Designing a nanobody against a Mesorhizobium DUF4258 protein

The starting design is a 118-residue nanobody that rests its three binding loops and part of its framework against a DUF4258 domain-containing protein from Mesorhizobium. Every structure here is a computer model of the two proteins together, and every binding outcome is a prediction drawn from such models, not a measurement.

Target sequence: MVRGCDWPKGQATEEIRAIARSDSLTISYKRHAIERIAERNIIMGDVLYVLKTGFVHMEPMETTRAAYKKYAMEGLCPNGGNRTLRVIVVPEKAAVFLKIVSVMWVDEVSTRAGTLNGEDDE

Starting nanobody: QVQLQESGGGLVQAGGSLRLSCAASGSLSSYLEVGWYRQAPGKEREFVAAINWRGGTAYADSVKGRFTISRDNAKNTVYLQMNSLKPEDTAVYYCAVAPLSAPLKFYWGQGTQVTVSS

Structure prediction before any mutation:
């Protein structure tokens, strides 16, 4: 039985930062997340920077697994200019573990004009 | 366990060019990202350029249009072509890799000195 985390957004910020800053951190990736990172030429140092320093502003999101929540960790990053990077993660605190489900520039989501598809699958 | 060997640094006049090489001990396809960073005296190490496993590239704003990162999978080597060099490009340049496998961790080469005289 795999156990997830369920935090309100304010607590999630500090919990995810603490996991990301640990020397024991383990990260895995959904295949789509790796593909989007590569398609957008996102630097892995910037992804990790956002996980260490970002904020959870949105309410936790449901996953297809009842015990798990997704959190949108967002922030500026050293090589992203003025753009906000959003990293969608499923944390497991006891395992010091983050699963990266999706990565996106927030402005790409907000610029949908019927031809852009900003959908992030779970 | 990852071994990285940088080469190609040296002294060059402003406006000149250098090509840096980073030879990796493993297959380049086993790395999520291979990148170049640089550190000038008294400054923090900063990002220069990166190439990912699909061949996509990213550049720091300060080098865009002047530097080109590329790779040769047969030689397991990543290159940084540096053109139109400026004195502010003077630094030790480090190759870094991020492997595909967990944990996510950067591995660094020993560095190669680039000095651009005016």
């Amino acid at each position: 039985m795999v156990r997830g985390c369920d935090w309100p957004k304010g607590q999630a910020t500090e919990e995810i930062r603490a996991i990301a800053r640990s020397d024991s951190l383990t990260i895995s990736y959904k295949r789509h997340a790796i593909e989007r990172i590569a398609e957008r030429n996102i630097i892995m140092g910037d992804v990790l920077y956002v996980l260490k320093t970002g904020f959870v502003h949105m309410e936790p999101m449901e996953t297809t697994r009842a015990a798990y929540k997704k959190y949108a960790m967002e922030g500026l990053c050293p090589n992203g200019g003025n753009r906000t990077l959003r990293v969608i993660v499923v944390p497991e605190k006891a395992a010091v573990f983050l699963k990266i489900v999706s990565v996106m520039w927030v402005d790409e989501v907000s610029t949908r004009a019927g031809t852009l598809n900003g959908e992030d699958d779970e | 366990q990852v071994q990285l060997q940088e080469s190609g640094g040296g002294l060059v006049q402003a406006g000149g060019s250098l090509r840096l090489s980073c030879a990796a001990s493993g297959s380049l396809s086993s790395y999520l990202e291979v990148g170049w960073y640089r550190q000038a005296p008294g400054k923090e190490r900063e990002f220069v350029a990166a190439i990912n496993w699909r061949g996509g590239t990213a550049y720091a704003d300060s080098v865009k249009g002047r530097f080109t990162i590329s790779r040769d999978n047969a030689k397991n080597t990543v290159y940084l072509q540096m053109n139109s060099l400026k004195p502010e490009d003077t630094a030790v340049y480090y190759c870094a890799v991020a492997p595909l496998s967990a944990p996510l961790k950067f591995y660094w080469g020993q560095g190669t000195q680039v000095t651009v005289s005016s």

Residues are numbered sequentially along each chain, not by an antibody scheme. In the binder's CDR1, Leu32 lies against the target's Ile34 and Met44, while Glu33 meets Ile43 and hydrogen bonds to the backbone of Met44. CDR2 covers the target's helix at Ile34 and Ala38 and the loop at Asn41 and Ile43. From CDR3, Leu104 reaches the target's Ile27 and Met44, and Phe106 also leans on Met44. Framework Phe47 sits against the target's Ile43 and Asn79.

What does A102G, in CDR3, do to the starting design? Predicted affinity is essentially unchanged, and the substitution is not kept. The binder's Ala102 only grazes the target's Thr26 and Ile27, and glycine still grazes Ile27, so the methyl group seems to contribute little.

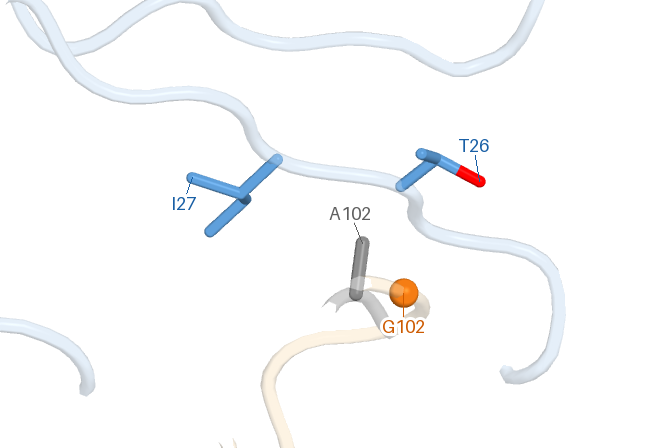
A102G beside the target's Thr26 and Ile27, with the old side chain in gray, the new one in orange and target residues in blue. Dashes in these pictures mark polar contacts in a single prediction; some don't hold up in repeat predictions, and the text doesn't count them.

How do E33F, N52R and L104H fare, one in each loop? The combination is strongly disfavored by the calculation. No reliable pose emerges, so only the old contacts can be read. The binder's Glu33 and Asn52 hydrogen bond to the target's backbone at Met44 and Ala38, and its Leu104 fills a nonpolar spot. Any of the three changes could be responsible.

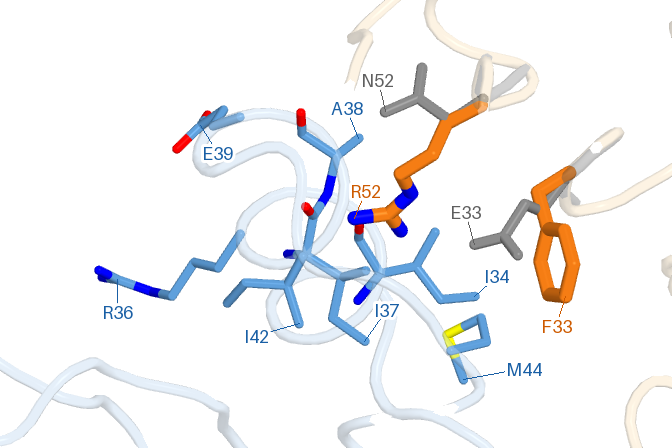
N52R and E33F laid onto the earlier design's pose, near the target's Ala38, Glu39 and Met44.

What about R54H alone, in CDR2? Predicted affinity decreases. Histidine lies against the target's Ala38 just as arginine does, so the contacts do not explain the drop. One possibility is that a long, positive side chain better suits a helix carrying Glu35 and Glu39.

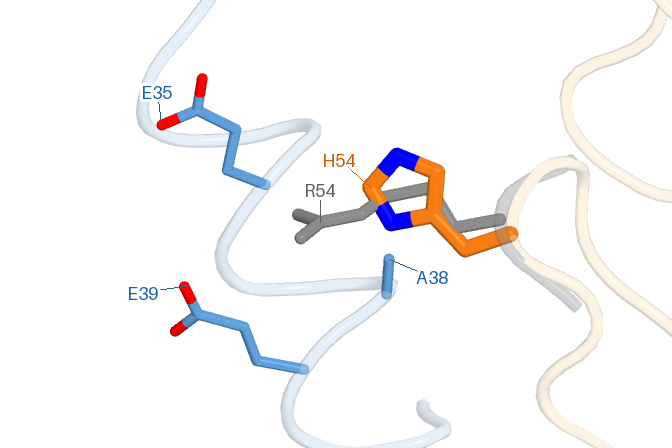
R54H next to the target's Glu35, Ala38 and Glu39.

How does the design respond to L32M, R54K and A102Y? It becomes a poorer predicted binder. The binder's Met32 keeps the target's Ile34 and Met44 and adds Tyr29, Lys54 stays on Ala38, and Tyr102 finds no lasting contact. Lysine preserves the positive charge, but with three substitutions at once the loss cannot be assigned.

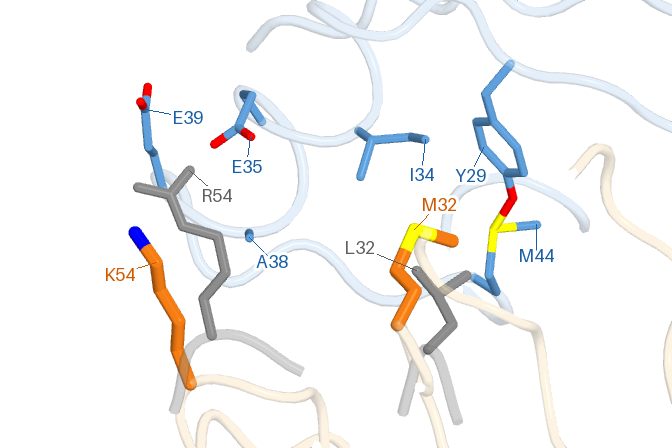
L32M and R54K with the target's Tyr29, Ile34, Ala38 and Met44.

What comes of G56A and T57V in CDR2, with L104I in CDR3? Predicted affinity is far lower, and the model settles on no dependable pose. In the starting design, Gly56 brushes the target's Asn41, the backbone of Thr57 hydrogen bonds to it, and Leu104 meets Ile27 and Met44. These modest substitutions all add bulk near the backbone, which may alter the shape of either loop.

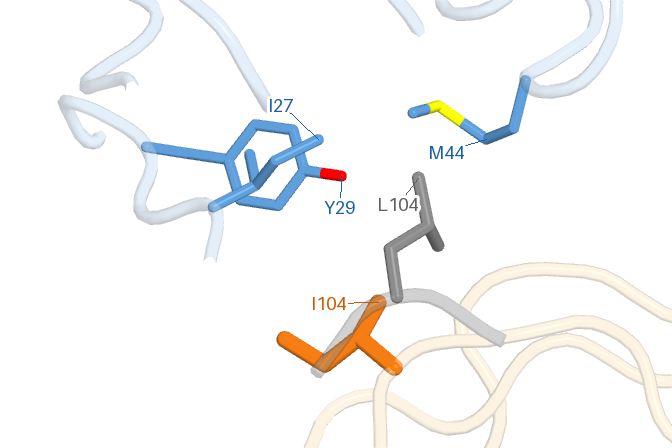
L104I laid onto the earlier design's pose, near the target's Ile27, Tyr29 and Met44.

And E33S by itself, in CDR1? The variant underperforms in silico, and its placement on the target is uncertain. Serine is probably too short to do what the binder's Glu33 does, lying along the target's Ile43 while reaching the backbone of Met44.

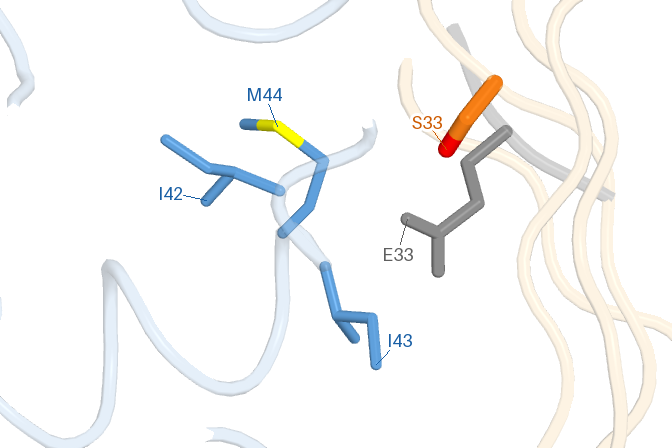
E33S near the target's Ile42, Ile43 and Met44.

What happens with G56Y and L104V together? Predicted affinity is lower. The binder's Tyr56 presses against the target's Asn41, and Val104 meets Tyr29 and Ile34 instead of Ile27 and Met44. The whole pose shifts, pulling the binder's Asn52 and Arg54 off the target's Ala38. Breaking that contact, hydrogen bond included, plausibly costs more than the new ones return.

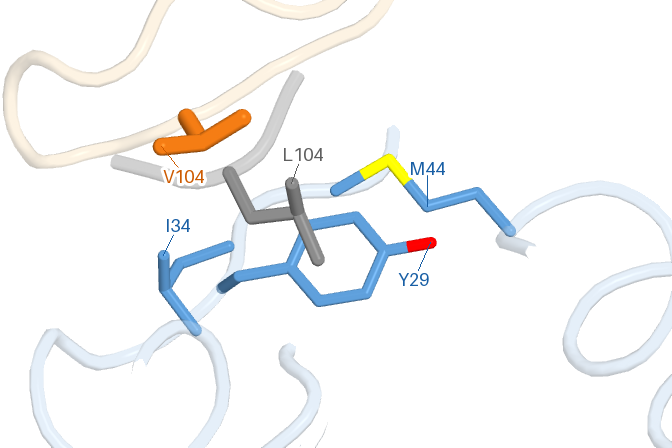
L104V with the target's Tyr29, Ile34 and Met44, the old binder laid onto the new pose.

What is the effect of V34T, W53Y and P103I, spread across the three loops? Predicted affinity increases, and this becomes the best design so far, with all three carried forward. The binder's Trp53 rests on the target's Ile34, whereas Tyr53 spans Ile34 and Ala38, a turn apart on the helix. Ile103 skims the target's Thr26 and Ile27 where proline skimmed Leu25, and binder position 34 makes no lasting contact either way. A better ring fit or a freer CDR3 backbone could explain the gain, but neither is isolated.

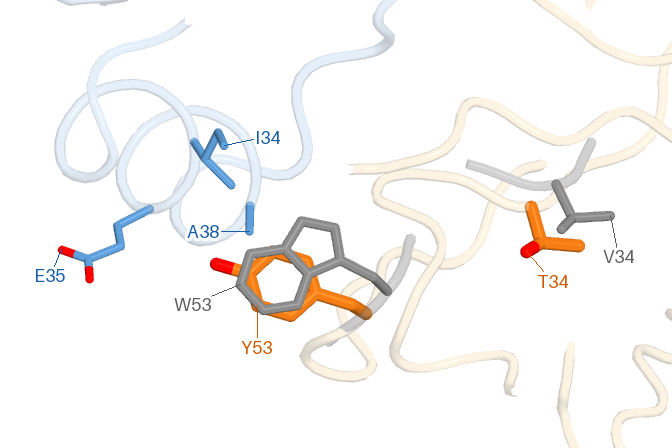
W53Y and V34T with the target's Ile34, Glu35 and Ala38.

How does this design take N52D, R54Y and L104D? It is a much poorer predicted binder, with no trustworthy pose. In the best design so far, Asn52 hydrogen bonds to the target's Asn41 and Ala38 backbone, Arg54 forms a salt bridge with Glu39, and Leu104 nestles among Ile27, Tyr29, Met44 and Leu48. The substitutions remove a hydrogen bond donor and a positive charge and put an acid into a greasy pocket, each a plausible liability.

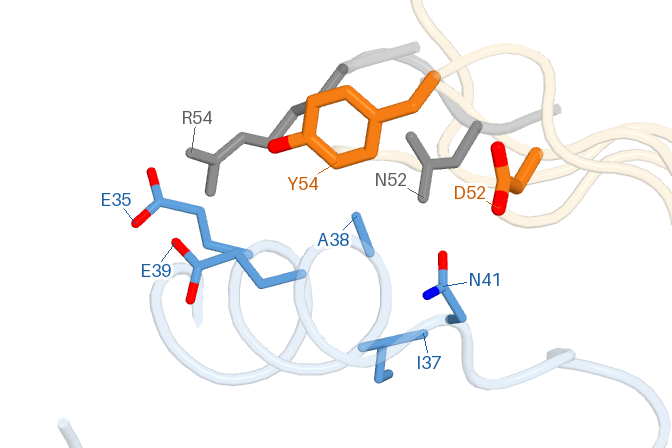
R54Y and N52D near the target's Ala38, Glu39 and Asn41.

What about G56S, L100Y and F106Y, each adding a hydroxyl? Predicted affinity decreases sharply. The binder's Ser56 skims the target's Asn41 and Ile43, Tyr100 stays on Ile34, and Tyr106 keeps Met44 while trading Gly45 for Leu48. Binder Ala102 gains a backbone hydrogen bond with the target's Tyr29, but Tyr53 loses the target's Ile34 and Leu104 loses Leu48. These exchanges do not readily account for so large a fall.

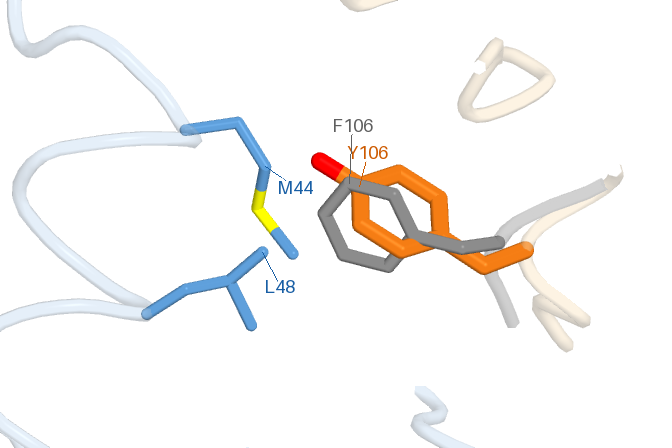
F106Y with the target's Met44 and Leu48, the old binder laid onto the new pose.

What does E33S do in the current background? It is disfavored by the calculation here too. The binder's Ser33 only grazes the target's Met44, giving up the hydrogen bond and the contact with Ile43. Elsewhere, binder Ala102 gains a backbone bond to the target's Tyr29 and Leu104 leaves Leu48. Two separate tests now suggest that glutamate's reach matters.

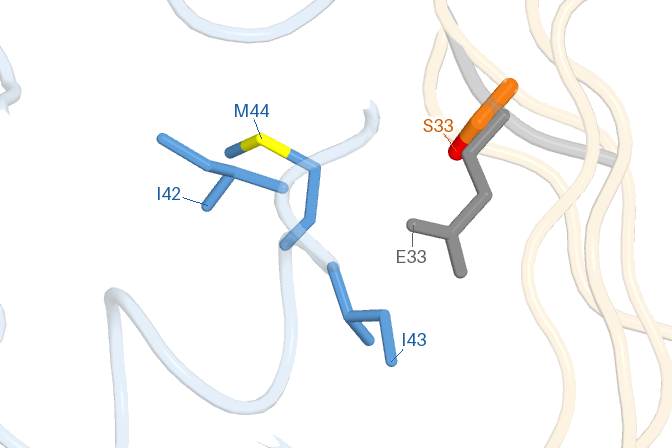
E33S beside the target's Ile42, Ile43 and Met44.

What follows from F106W, a larger ring in CDR3? Predicted affinity stays about level, so the binder keeps Phe106. Phenylalanine touches the target's Met44 and Gly45, and tryptophan only Met44. The extra ring surface appears to earn nothing in this setting.

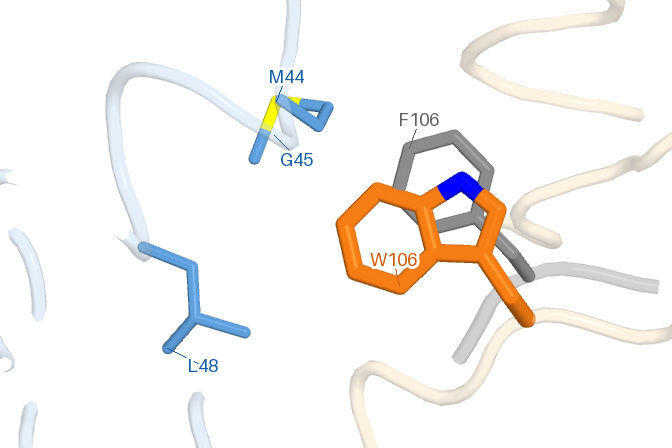
F106W near the target's Met44, Gly45 and Leu48.

How do L32F and A102G perform as a pair? They outperform the best design so far in silico, and both are carried forward. The binder's Leu32 now touches only the target's Met44, whereas Phe32 reaches Ile34, Ile37, Ala38 and Met44. Gly102 makes a backbone hydrogen bond with the target's Ile27, though Tyr53 slips off Ile34. The ring probably fills this nonpolar patch better. A102G was neutral alone, but in a different background, so the credit stays with the pair.

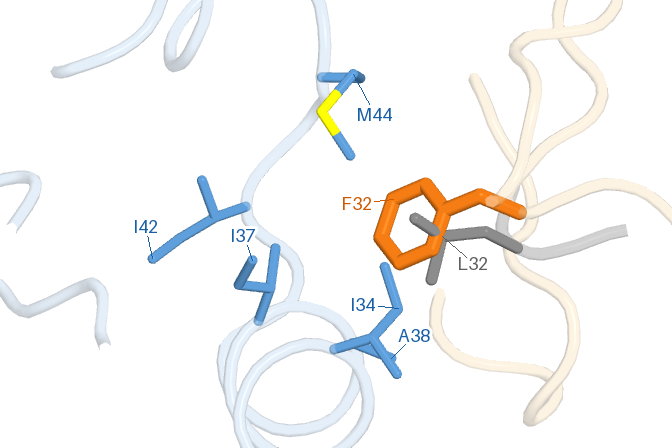
L32F among the target's Ile34, Ile37, Ala38 and Met44.

What do three consecutive CDR3 substitutions, P99V, L100Y and S101L, bring? Predicted affinity is lower. The binder's Tyr100 lies on the target's Ser28 and Tyr29 and hydrogen bonds to the Tyr29 backbone, but Val99 and Leu101 lose their predecessors' light contacts. Binder Leu104 moves from the target's Ile27 to Tyr29, and the salt bridge from Arg54 to the target's Glu39 disappears. One better-connected residue seems not to offset the disturbance around it.

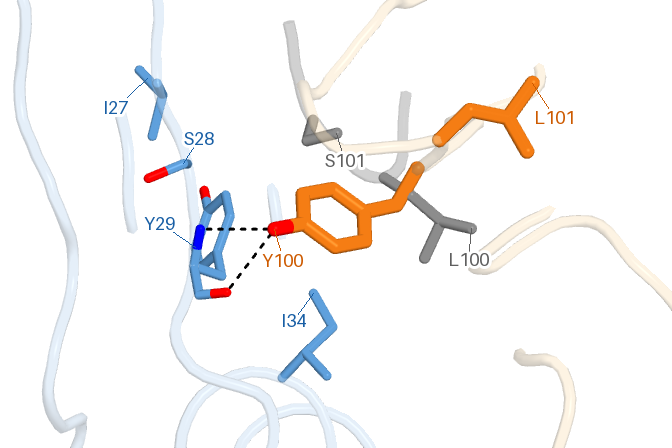
L100Y and S101L with the target's Ile27, Ser28, Tyr29 and Ile34.

What does F106W do now that Phe32 and Gly102 are present? This time it is favored by the calculation and joins the best design so far. Either ring touches only the target's Met44, so the differences lie elsewhere. The binder's Phe32 trades the target's Ile37 and Ala38 for Tyr29, Tyr53 regains Ile34, and the Pro99 backbone hydrogen bonds to Tyr29, while Thr57 loses its bond to Asn41. Tryptophan may help by reseating the binder, an effect that would depend on the rest of the design.

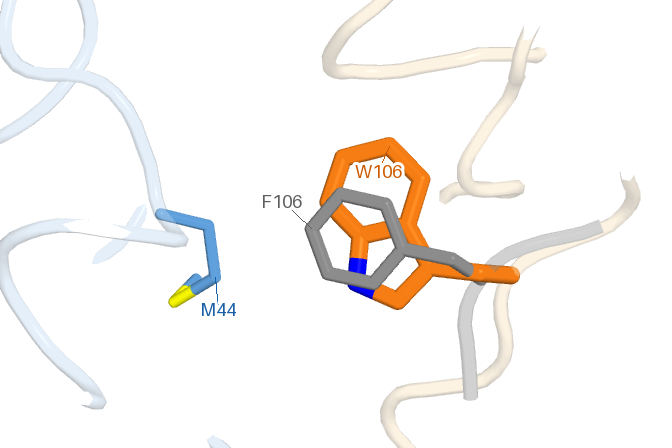
F106W at the target's Met44, the old binder laid onto the new pose.

What about L28I, in CDR1? The calculation shows no real preference, and leucine stays. Neither residue makes lasting contact with the target, which fits the lack of effect.

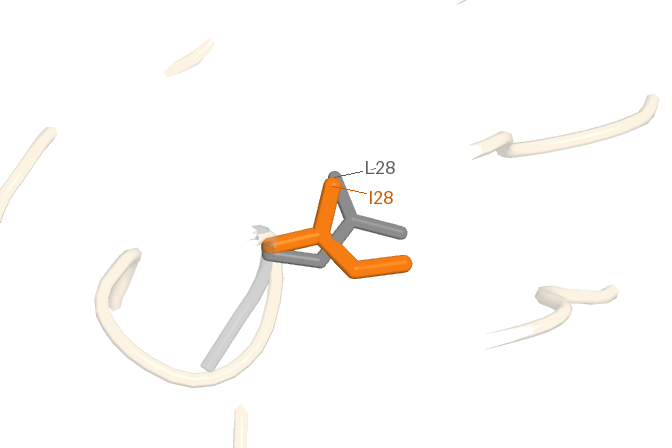
L28I, with no target residue close enough to be drawn.

How does G56H fare alone, in CDR2? Predicted affinity is much lower. Yet the binder's His56 lies against the target's Asn41 and hydrogen bonds to it and to the Ala38 backbone, where glycine hardly touched. The only contact lost is between binder Tyr53 and target Ile34, so contacts explain the result poorly. Every variant replacing Gly56 has fared worse, suggesting that this turn needs a backbone shape that glycine adopts most easily.

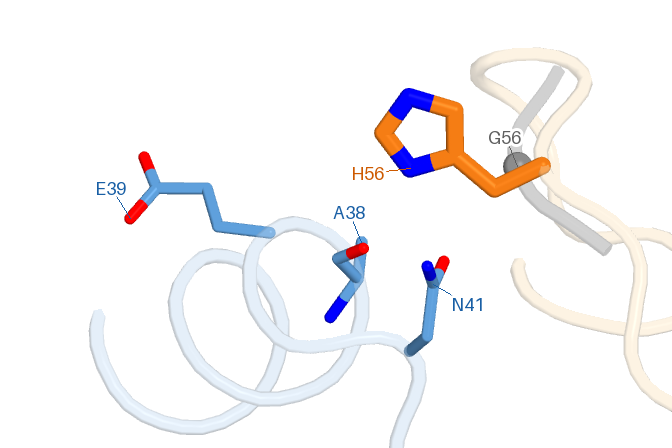
G56H with the target's Ala38, Glu39 and Asn41.

And P99H, in CDR3? Predicted affinity is about the same, and proline is retained. The binder's His99 loses the backbone bond to the target's Tyr29, and Phe32, Tyr53 and Leu100 lose Tyr29, Ile34 and Arg31 respectively. Meanwhile binder Phe32 gains the target's Ile37 and Ala38, and Ile103 gains Ile27. The changes may roughly cancel.

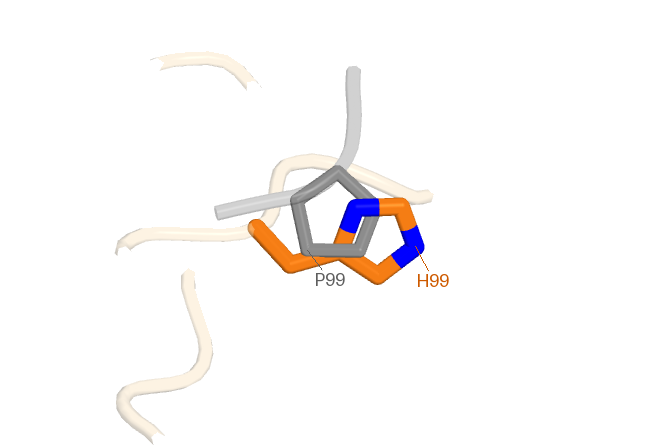
P99H, with no target residue near enough to be shown.

What does E33D, a shorter acid, do in CDR1? It underperforms in silico and is not kept. The binder's Asp33 still hydrogen bonds to the target's Met44 backbone but no longer lies along Ile43. Binder Phe32 swings from the target's Tyr29 to Ile37 and Ala38, Ala98 picks up Met44, and Tyr53 and Pro99 lose Ile34 and Tyr29. As with serine, length seems to matter, since keeping the charge and the hydrogen bond is not enough.

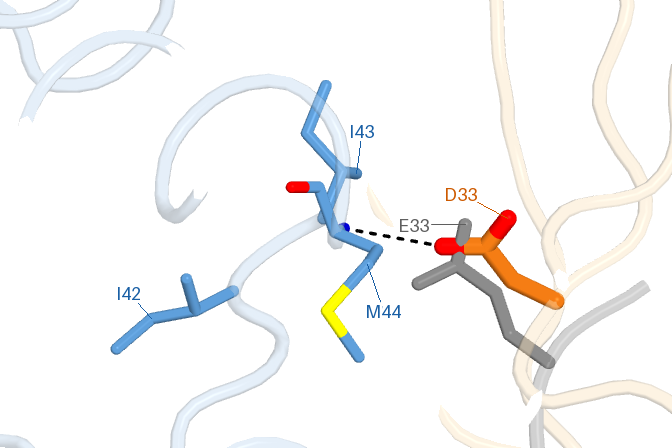
E33D by the target's Ile42, Ile43 and Met44.

The best design overall carries L32F, V34T, W53Y, A102G, P103I and F106W. Its predicted affinity is far higher than that of the start, and its interface is modeled with confidence.

Final nanobody: QVQLQESGGGLVQAGGSLRLSCAASGSLSSYFETGWYRQAPGKEREFVAAINYRGGTAYADSVKGRFTISRDNAKNTVYLQMNSLKPEDTAVYYCAVAPLSGILKWYWGQGTQVTVSS

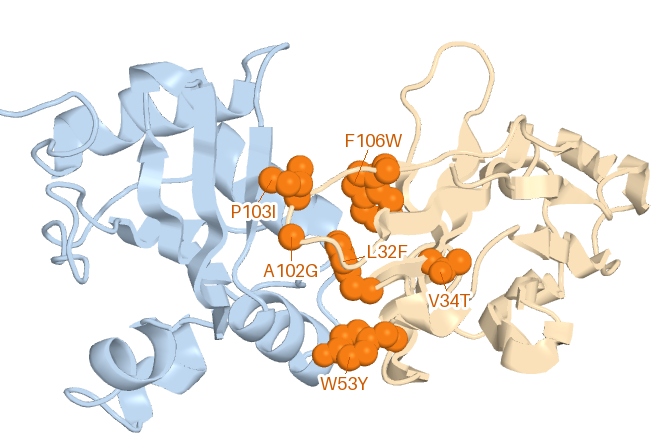
The whole final complex, with the target in pale blue, the binder in pale orange and the side chains that differ from the start as orange spheres.

What does this target want from a binder? The predictions favor nonpolar side chains around the target's Met44. Binder Phe32 bridges it to Tyr29 and Ile34, Leu104 joins it to Ile27, Tyr29 and Leu48, and Trp106 rests against it, though tryptophan helps only once Phe32 and Gly102 are in place. Binder position 33 favors a full-length glutamate, which covers the target's Ile43 alongside framework Phe47 and bonds to the Met44 backbone.

On the target's helix around Ala38, the favored binder offers a hydrogen bond from Asn52, a ring from Tyr53 and a long, positive Arg54, with glycine kept at 56. Along the target's strand from Thr26 to Tyr29, it relies on backbone hydrogen bonds from Pro99, Ser101, Gly102 and Leu104, supported by nonpolar Leu100 and Ile103.

The predictions argue against shortening the binder's Glu33, putting histidine at 54 or adding a side chain at 56. Every variant replacing Asn52 or Leu104 also fares worse, although those substitutions always come with others. Extra contacts alone do not ensure a better predicted binder, and a neutral substitution can merit another try once the design has changed.